Reading the interface between a minibinder and a bacterial acetyltransferase

The starting design is an 86-residue, three-helix minibinder that lays its first helix across a bacterial acetyltransferase, with the other two adding contacts on either side. The structures and binding outcomes here are all predictions, with no affinity measurements behind them.

Target sequence: MQTTIHIRPDDLSGDATRRLIAQHLAGMHATSPPESVHALDLDALTDASISFWSAWAARRQDGDVAQNPREPVEELAGIGALKTIDGARGELKSMRVDDRFLGAGVGRALLRHIVAVARARGMTSLWLETGSTAEFVPAQRLYASEGFVECGPFEGYAPDPFSVFMTRAI

Starting binder: SEEIRKRLRANQFRQMLDFAQDIYIVAMNAGGPIEAQIEIVKILIEAIEKALEAIGDDDFYEGMREAYEKFLKKLEERLKELEEKQ

Folding the sequences together gives this model.
């Protein structure tokens, strides 16, 4: 199946992006708890530099009856973010591919786009946290195939048996 | 074991809070339509309230509960500000 992926900055003004976020948050409630992590002061967070993109899968609708050509239908396929750590380092965050588009290259397209943006901003490395459990193996493989290697915790993260940290020079 | 499950869930709560805070920052800084900002803040409030129900009153989760409650308070304050601008 061939799918064209268009990636663009997203300001969360569209219903589809907000629904995907709501679905992702709802899915995060699935099982039992915990150990402590301090949340950051939200006033400090208002100064954080986070860039956010959505990936859209373009599908051509073949209408044999249309006298007015239809524009391609785009469906939201994924999201991703880049948080600035400092002038040299960025953190890849909020990577989510819609289940309907798993295996269609959406995650790779988002990742490559964000790498290109990070390079254009003068960053020299990217960093990320992902899960260590079985459902995160595809994400780990994607990151490894794109040059990320496992590393220790960074930027206030602590070691955690359910997290894998990775980094790449860019 | 039960300790492993507790540690997994704590990781999940931390990641959920992290994601929700990042989304808040993106939405507020992007400057999109007020109605869209209000809707995303409401989505975040609902998610945080459900997480607080799951966290409960167990002292094991005290730091996590405090972090979630602090974020909820900020979200509620921001919602009031946004609704005053409509």
């Amino acid at each position: 199946m061939q799918t064209t992926i268009h990636i663009r900055p997203d300001d969360l003004s569209g219903d589809a992006t907000r629904r995907l976020i709501a679905q992702h948050l709802a899915g995060m409630h699935a099982t039992s708890p915990p150990e402590s992590v301090h949340a950051l002061d939200l006033d400090a967070l208002t100064d954080a530099s986070i860039s956010f993109w959505s990936a859209w899968a373009a599908r051509r609708q073949d209408g044999d009856v249309a006298q007015n050509p239809r524009e391609p239908v785009e469906e939201l396929a994924g999201i991703g973010a880049l948080k600035t750590i400092d002038g040299a380092r960025g953190e890849l965050k909020s990577m989510r591919v819609d289940d309907r588009f798993l295996g269609a290259g959406v995650g790779r397209a988002l990742l490559r786009h964000i790498v290109a943006v990070a390079r254009a901003r003068g960053m020299t490395s990217l960093w990320l946290e992902t899960g260590s459990t079985a459902e995160f193996v595809p994400a780990q493989r994607l990151y490894a195939s794109e040059g990320f290697v496992e590393c220790g915790p960074f930027e206030g993260y602590a070691p955690d048996p359910f997290s894998v940290f990775m980094t790449r020079a860019i | 074991s039960e300790e492993i499950r507790k540690r997994l869930r704590a990781n999940q709560f931390r990641q959920m809070l992290d994601f929700a805070q990042d989304i808040y920052i993106v939405a507020m800084n992007a400057g999109g339509p007020i109605e869209a900002q209000i809707e995303i803040v409401k989505i975040l409030i609902e998610a945080i309230e459900k997480a607080l129900e799951a966290i409960g009153d167990d002292d094991f989760y005290e730091g996590m509960r405090e972090a979630y409650e602090k974020f909820l308070k900020k979200l509620e304050e921001r919602l009031k500000e946004l609704e005053e601008k409509q």

On the first helix, binder Phe19, Ile23 and Val26 rest against a largely hydrophobic target surface that includes Ile21, Leu25, Ile50 and Phe52. Binder Arg14 pairs with target Glu129, and binder Asp18 and Asp22 with target Lys93. Each variant below edits the binder and is compared with the parent sequence, the best design up to that point.

How does predicted binding shift, if at all, with arginine 7 to tyrosine and arginine 14 to tryptophan? It shifts downward, and the parent stays. Tyr7 keeps the contact with target Phe162. Trp14 leans on target Ser32 and Val37, giving up the salt bridge to Glu129 and hydrogen bond to Ser163. That loss may contribute, though neither edit is tested alone.

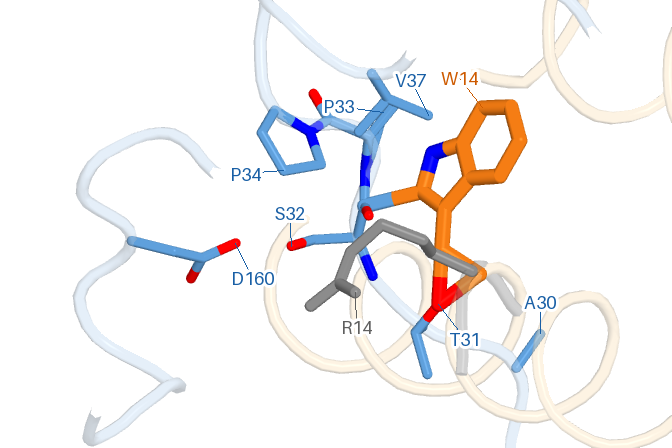
Arginine 14 to tryptophan near target Ser32, Val37 and Asp160, with the old side chain gray, the new one orange and target residues blue. Throughout, dashed lines are the polar contacts of just the one model drawn; the text follows the consensus of the predictions, so the two can differ.

With lysine 50 to leucine and tyrosine 61 to leucine, is the binder predicted to become less sticky? No, about equally sticky, so the parent stays. Leu50 still touches target His29. Leu61 loses a hydrogen bond to the backbone of target Pro33 but lies along Pro34 to Val37, perhaps an even trade.

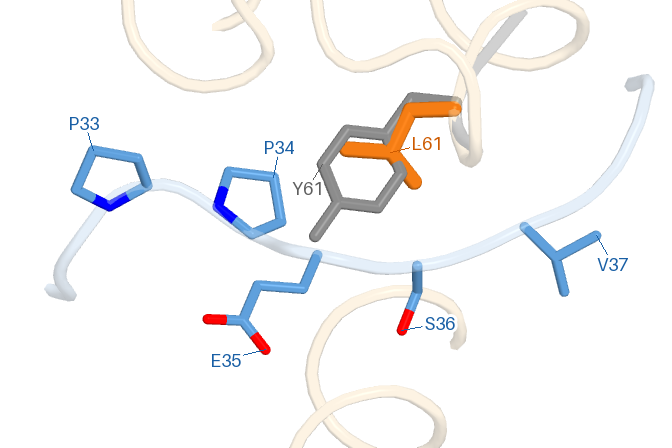
Tyrosine 61 to leucine beside target Pro33 to Val37.

What would you expect alanine 27 to asparagine and isoleucine 40 to arginine to do to binding? Probably weaken it, and neither is kept. Asn27 finds no lasting partner. On the second helix, Arg40 loses isoleucine's contact with target Ile21 and brings a positive charge near target Arg18, which plausibly repels it.

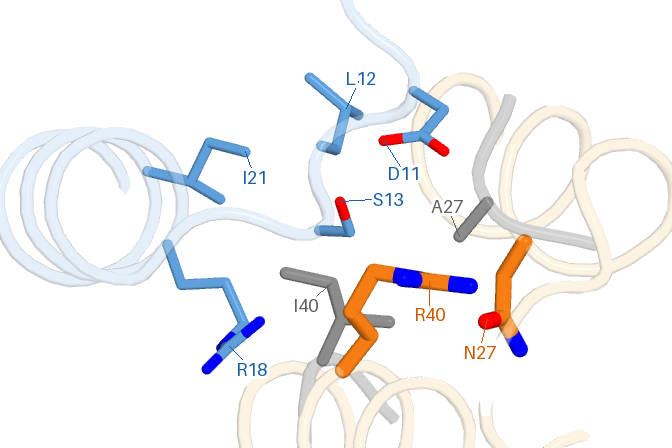
Isoleucine 40 to arginine and alanine 27 to asparagine, with target Leu12, Arg18 and Ile21.

Up, down or flat: predicted binding after arginine 9 to alanine and phenylalanine 60 to histidine? Up, and both edits enter the parent sequence. Arg9 lay along the target's Thr31 to Pro33 loop, which Ala9 only grazes. His60 drops phenylalanine's contacts with target Pro34 and Glu35. Although binder Phe13 now reaches target Ala30, the contacts do not readily explain the gain.

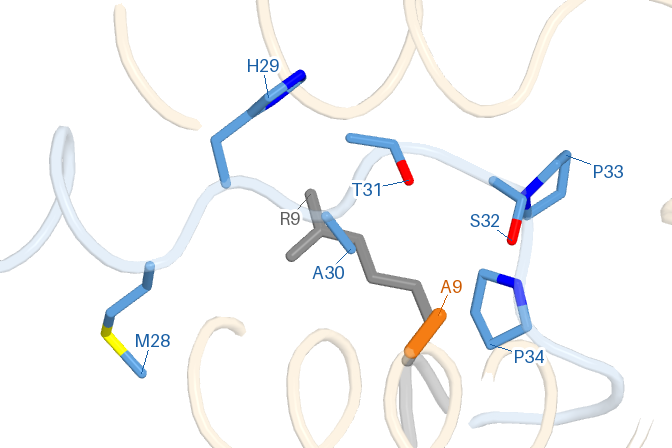
Arginine 9 to alanine beside target Thr31 to Pro34.

Do arginine 7 to tyrosine and aspartate 22 to tryptophan favor or disfavor binding? In the prediction they strongly disfavor it, and both are dropped. Tyr7 adds a contact with target Pro161. Trp22 still touches target Ile50 and Lys93 but cannot form aspartate's salt bridge to that lysine. The lost pairing is a likely cost, though Tyr7 has now appeared in two weaker variants.

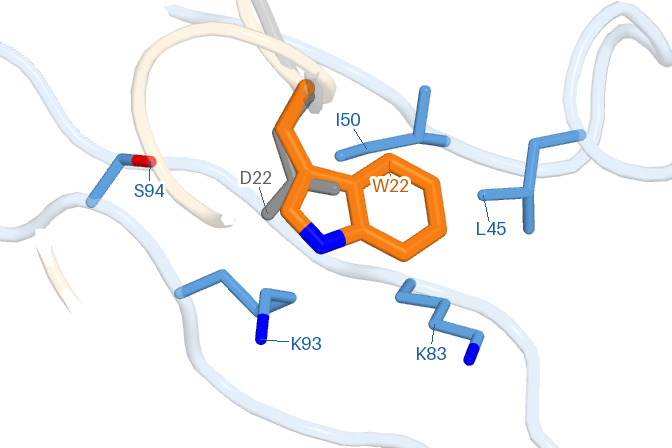
Aspartate 22 to tryptophan among target Ile50, Lys83 and Lys93.

How should the variant with glutamate 39 to tryptophan and alanine 47 to histidine rank against the parent? Above it in predicted binding, so it becomes the parent. Trp39 keeps the contact with target Arg18 and reaches Ile21. Where alanine simply touched target Leu25, His47 hydrogen-bonds to its backbone and meets Met28. Either second-helix edit could help by covering more surface.

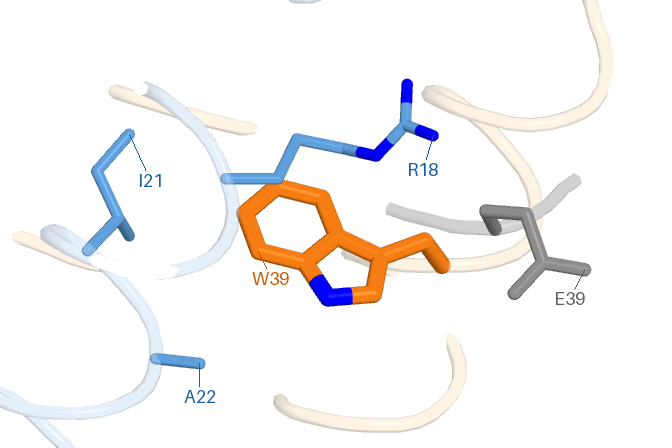
Glutamate 39 to tryptophan beside target Arg18, Ile21 and Ala22.

Which way does modelled binding shift with isoleucine 40 to leucine and alanine 67 to glutamate? Sharply downward, leaving the parent unchanged. Leu40 touches target Leu12, where isoleucine had no regular contact in this parent. On the third helix, Ala67 grazed target Leu40, whereas Glu67 presses on target Ala39. A charge may suit that nonpolar spot poorly.

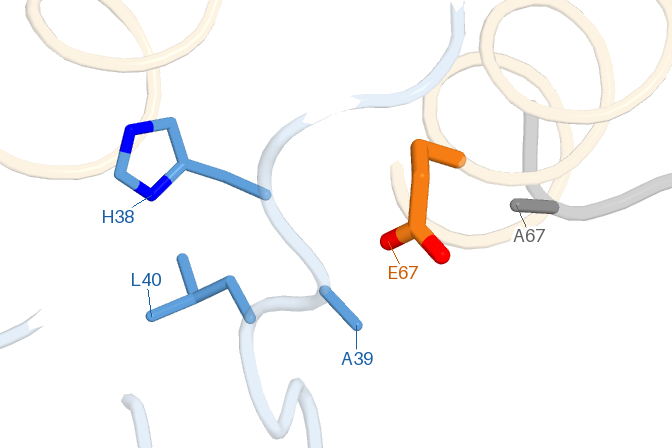
Alanine 67 to glutamate near target Ala39 and Leu40, with the old binder laid onto the new pose.

Do histidine 60 to phenylalanine and alanine 67 to glutamate make the binder less sticky? Yes, much less in the model, and neither is kept. The binder shifts on the target. Phe60 gains target Val37 but lacks the hydrogen bond that His60 makes to target Glu35 in this parent, while Glu67 only skims the surface. Two large drops cast suspicion on Glu67 without isolating it.

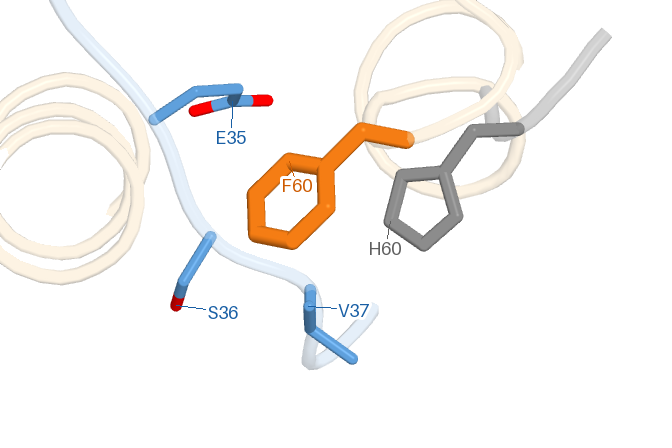
Histidine 60 to phenylalanine near target Glu35 and Val37, with the old binder laid onto the new pose.

What should lysine 6 to arginine and glutamate 35 to arginine do to binding strength? Probably weaken it greatly, so the parent stands. Arg6 moves from target Ser32 to target Glu35 and Ser36, and the pose changes. Binder Arg35 loses glutamate's faint contact with target Arg18. Added positive charge may be unwelcome there, but the contacts show no direct repulsion.

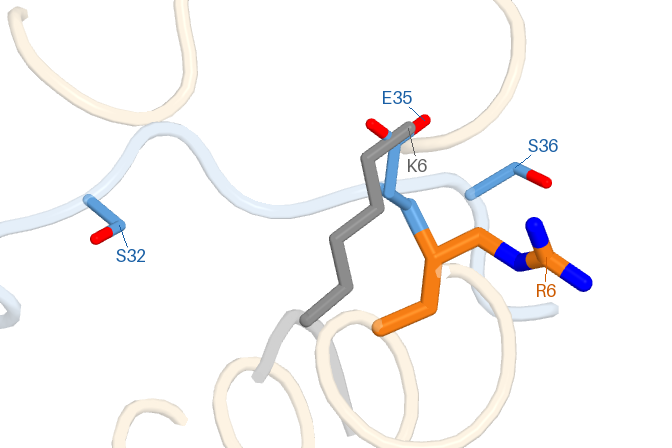
Lysine 6 to arginine with target Ser32, Glu35 and Ser36.

Is computed binding up, down or flat after arginine 14 to tyrosine and alanine 54 to methionine? Roughly flat, and the parent stays. In a shifted pose, Tyr14 trades its links to target Glu129 and Ser163 for packing against Leu40 and Tyr157. Met54 adds target Ser32 to its loop contacts. The Arg14 salt bridge therefore seems replaceable, at least in this combination.

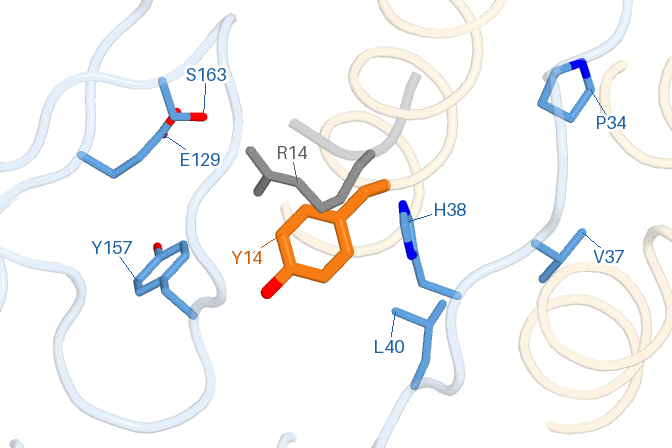
Arginine 14 to tyrosine among target Leu40, Glu129, Tyr157 and Ser163.

Is binding favored or disfavored by glutamine 15 to arginine and isoleucine 55 to serine? Neither, by prediction, so they are left behind. Arg15 turns a simple contact with target Glu129 into a salt bridge, touches Phe136 and hydrogen-bonds to the Phe162 backbone. Ser55 nearly loses isoleucine's hold on target Pro33. Gain and loss may cancel.

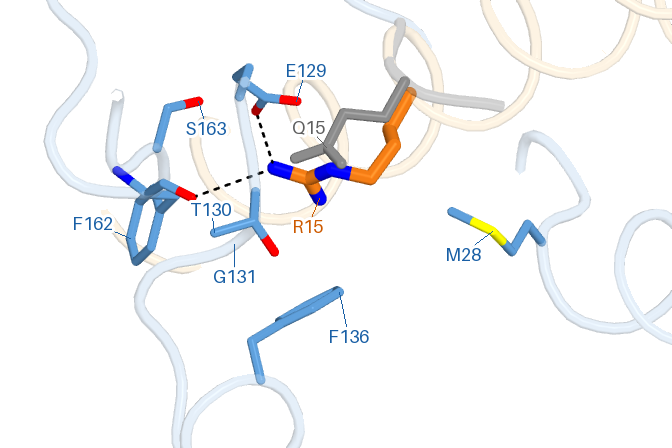
Glutamine 15 to arginine with target Glu129, Phe136 and Phe162.

Where does the variant with alanine 36 to tryptophan and phenylalanine 71 to serine rank in predicted binding? Below the parent, which stays. Trp36 spreads from target Leu12 to Ser13, Arg18 and Ile21, while binder Trp39 loses Arg18. Ser71 hydrogen-bonds to the backbone of target Leu40 but covers less than the ring did. Crowded tryptophans or lost hydrophobic packing could be responsible.

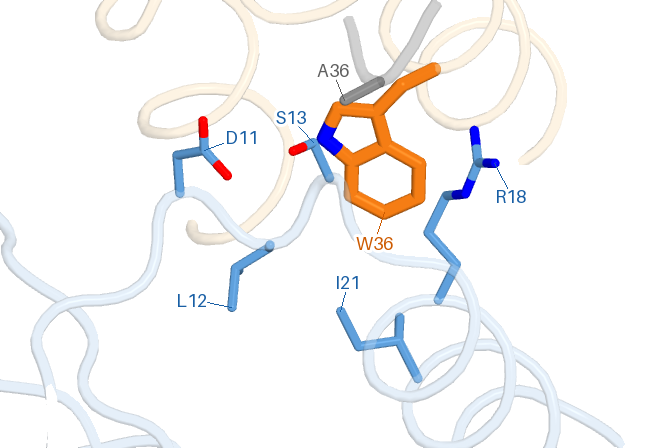
Alanine 36 to tryptophan beside target Leu12, Ser13, Arg18 and Ile21.

How does predicted binding move with tryptophan 39 to aspartate and isoleucine 40 to leucine? Upward, and both edits are carried forward. Asp39 gives up target Ile21 but forms a salt bridge with Arg18, despite the like charge of target Asp15 nearby. Leu40 also meets Arg18, and the pose shifts. Charge pairing beside nonpolar packing plausibly suits an arginine. Leu40's presence here also makes Glu67 the likelier cause of the earlier drop.

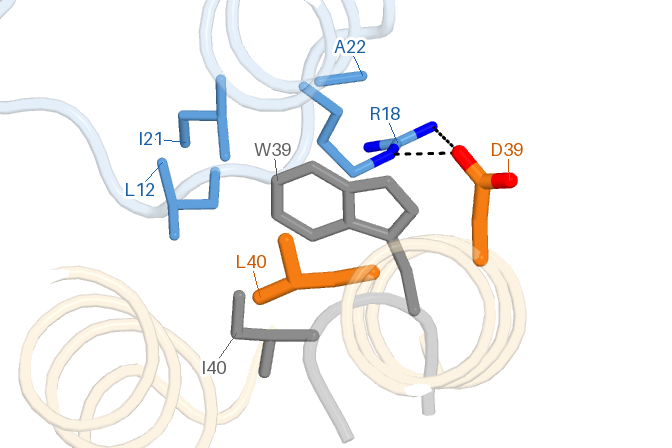
Tryptophan 39 to aspartate and isoleucine 40 to leucine, with target Leu12, Arg18 and Ile21.

With alanine 10 to valine and aspartate 39 to alanine, is the binder expected to be less sticky? Yes, far less, and the parent remains. Val10 presses on target Pro34 and Glu35, which alanine only brushed, and binder Lys6 loses its backbone hydrogen bond to that loop. Ala39 still touches target Arg18 but offers neither aspartate's charge nor tryptophan's breadth. Either change could be costly.

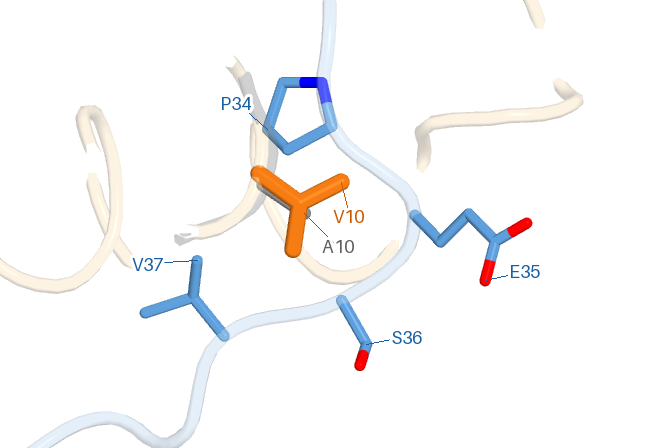
Alanine 10 to valine beside target Pro34 to Val37.

What do you expect from isoleucine 43 to leucine and glutamate 62 to arginine? Probably weaker binding, so neither is adopted. Leu43 keeps target Ala22 but loses Arg18, suggesting that isoleucine's shape fits better. Binder position 62 makes no sustained target contact either way, so any effect there would be indirect.

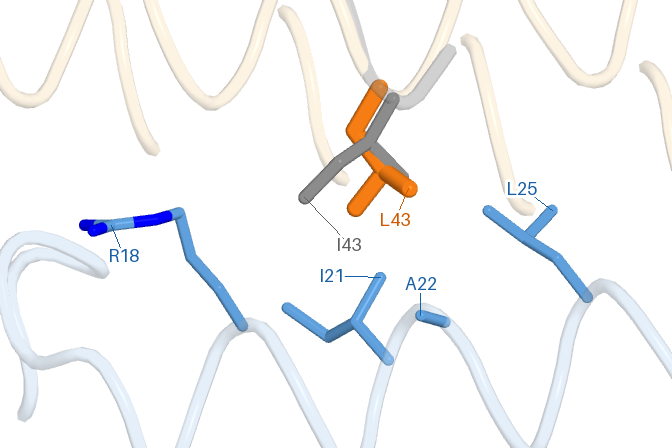
Isoleucine 43 to leucine near target Arg18, Ala22 and Leu25.

Up, down or flat: modelled binding after alanine 9 to arginine and methionine 16 to leucine? Far down, and the parent holds. Leu16 keeps methionine's partners, target Leu25, Met28 and His29. Arg9 adds target Ala30 and a hydrogen bond to the Ser32 backbone, yet binder Lys6 and Arg7 lose contacts with the same loop. Together with the earlier gain, this hints that a small residue suits position 9, though it never changes alone.

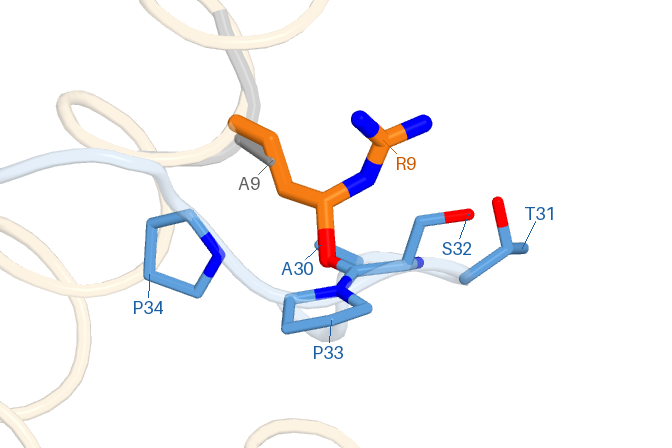
Alanine 9 to arginine along target Ala30 to Pro34.

The best design overall is the one formed by adding Asp39 and Leu40, and it also retains Ala9, His47 and His60. It is predicted to bind far better than the start, with a confidently modelled interface.

Final binder: SEEIRKRLAANQFRQMLDFAQDIYIVAMNAGGPIEAQIDLVKILIEHIEKALEAIGDDDHYEGMREAYEKFLKKLEERLKELEEKQ

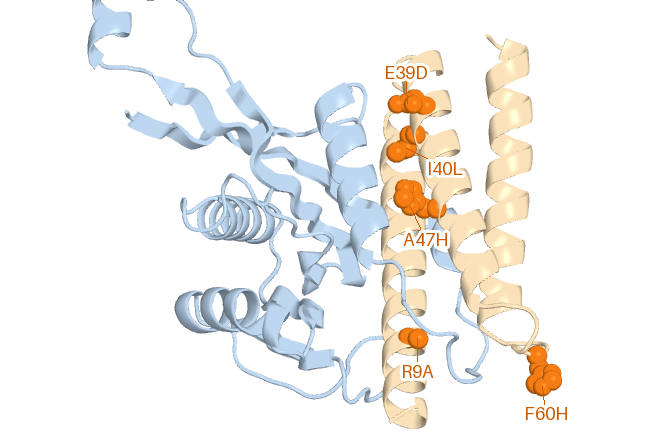
The whole final complex, with the target pale blue, the binder pale orange and side chains that differ from the start as orange spheres.

The predictions favor a first helix that sets hydrophobic binder residues Met16, Phe19, Ile23, Ile25 and Val26 against target Ile21, Leu25, Leu45, Ile50 and Phe52, although most of these are never varied. Beside them, acidic binder positions 18 and 22 meet target Lys93. Binder Arg14 pairs with target Glu129 and Asp160, but tyrosine can be tolerated there.

Around target Arg18, the favored binder combination is aspartate at 39, leucine at 40 and isoleucine at 43, with histidine at 47 reaching target Leu25 and His29. Small residues at binder positions 9 and 10 appear to suit the target's Ser32 to Glu35 loop, and alanine at 67 and phenylalanine at 71 suit its Leu40 to Leu45 stretch. Bearing in mind that every edit comes paired, the predictions advise against positive charge near target Arg18, glutamate at binder position 67, and added bulk at binder positions 9, 10, 22 and 36.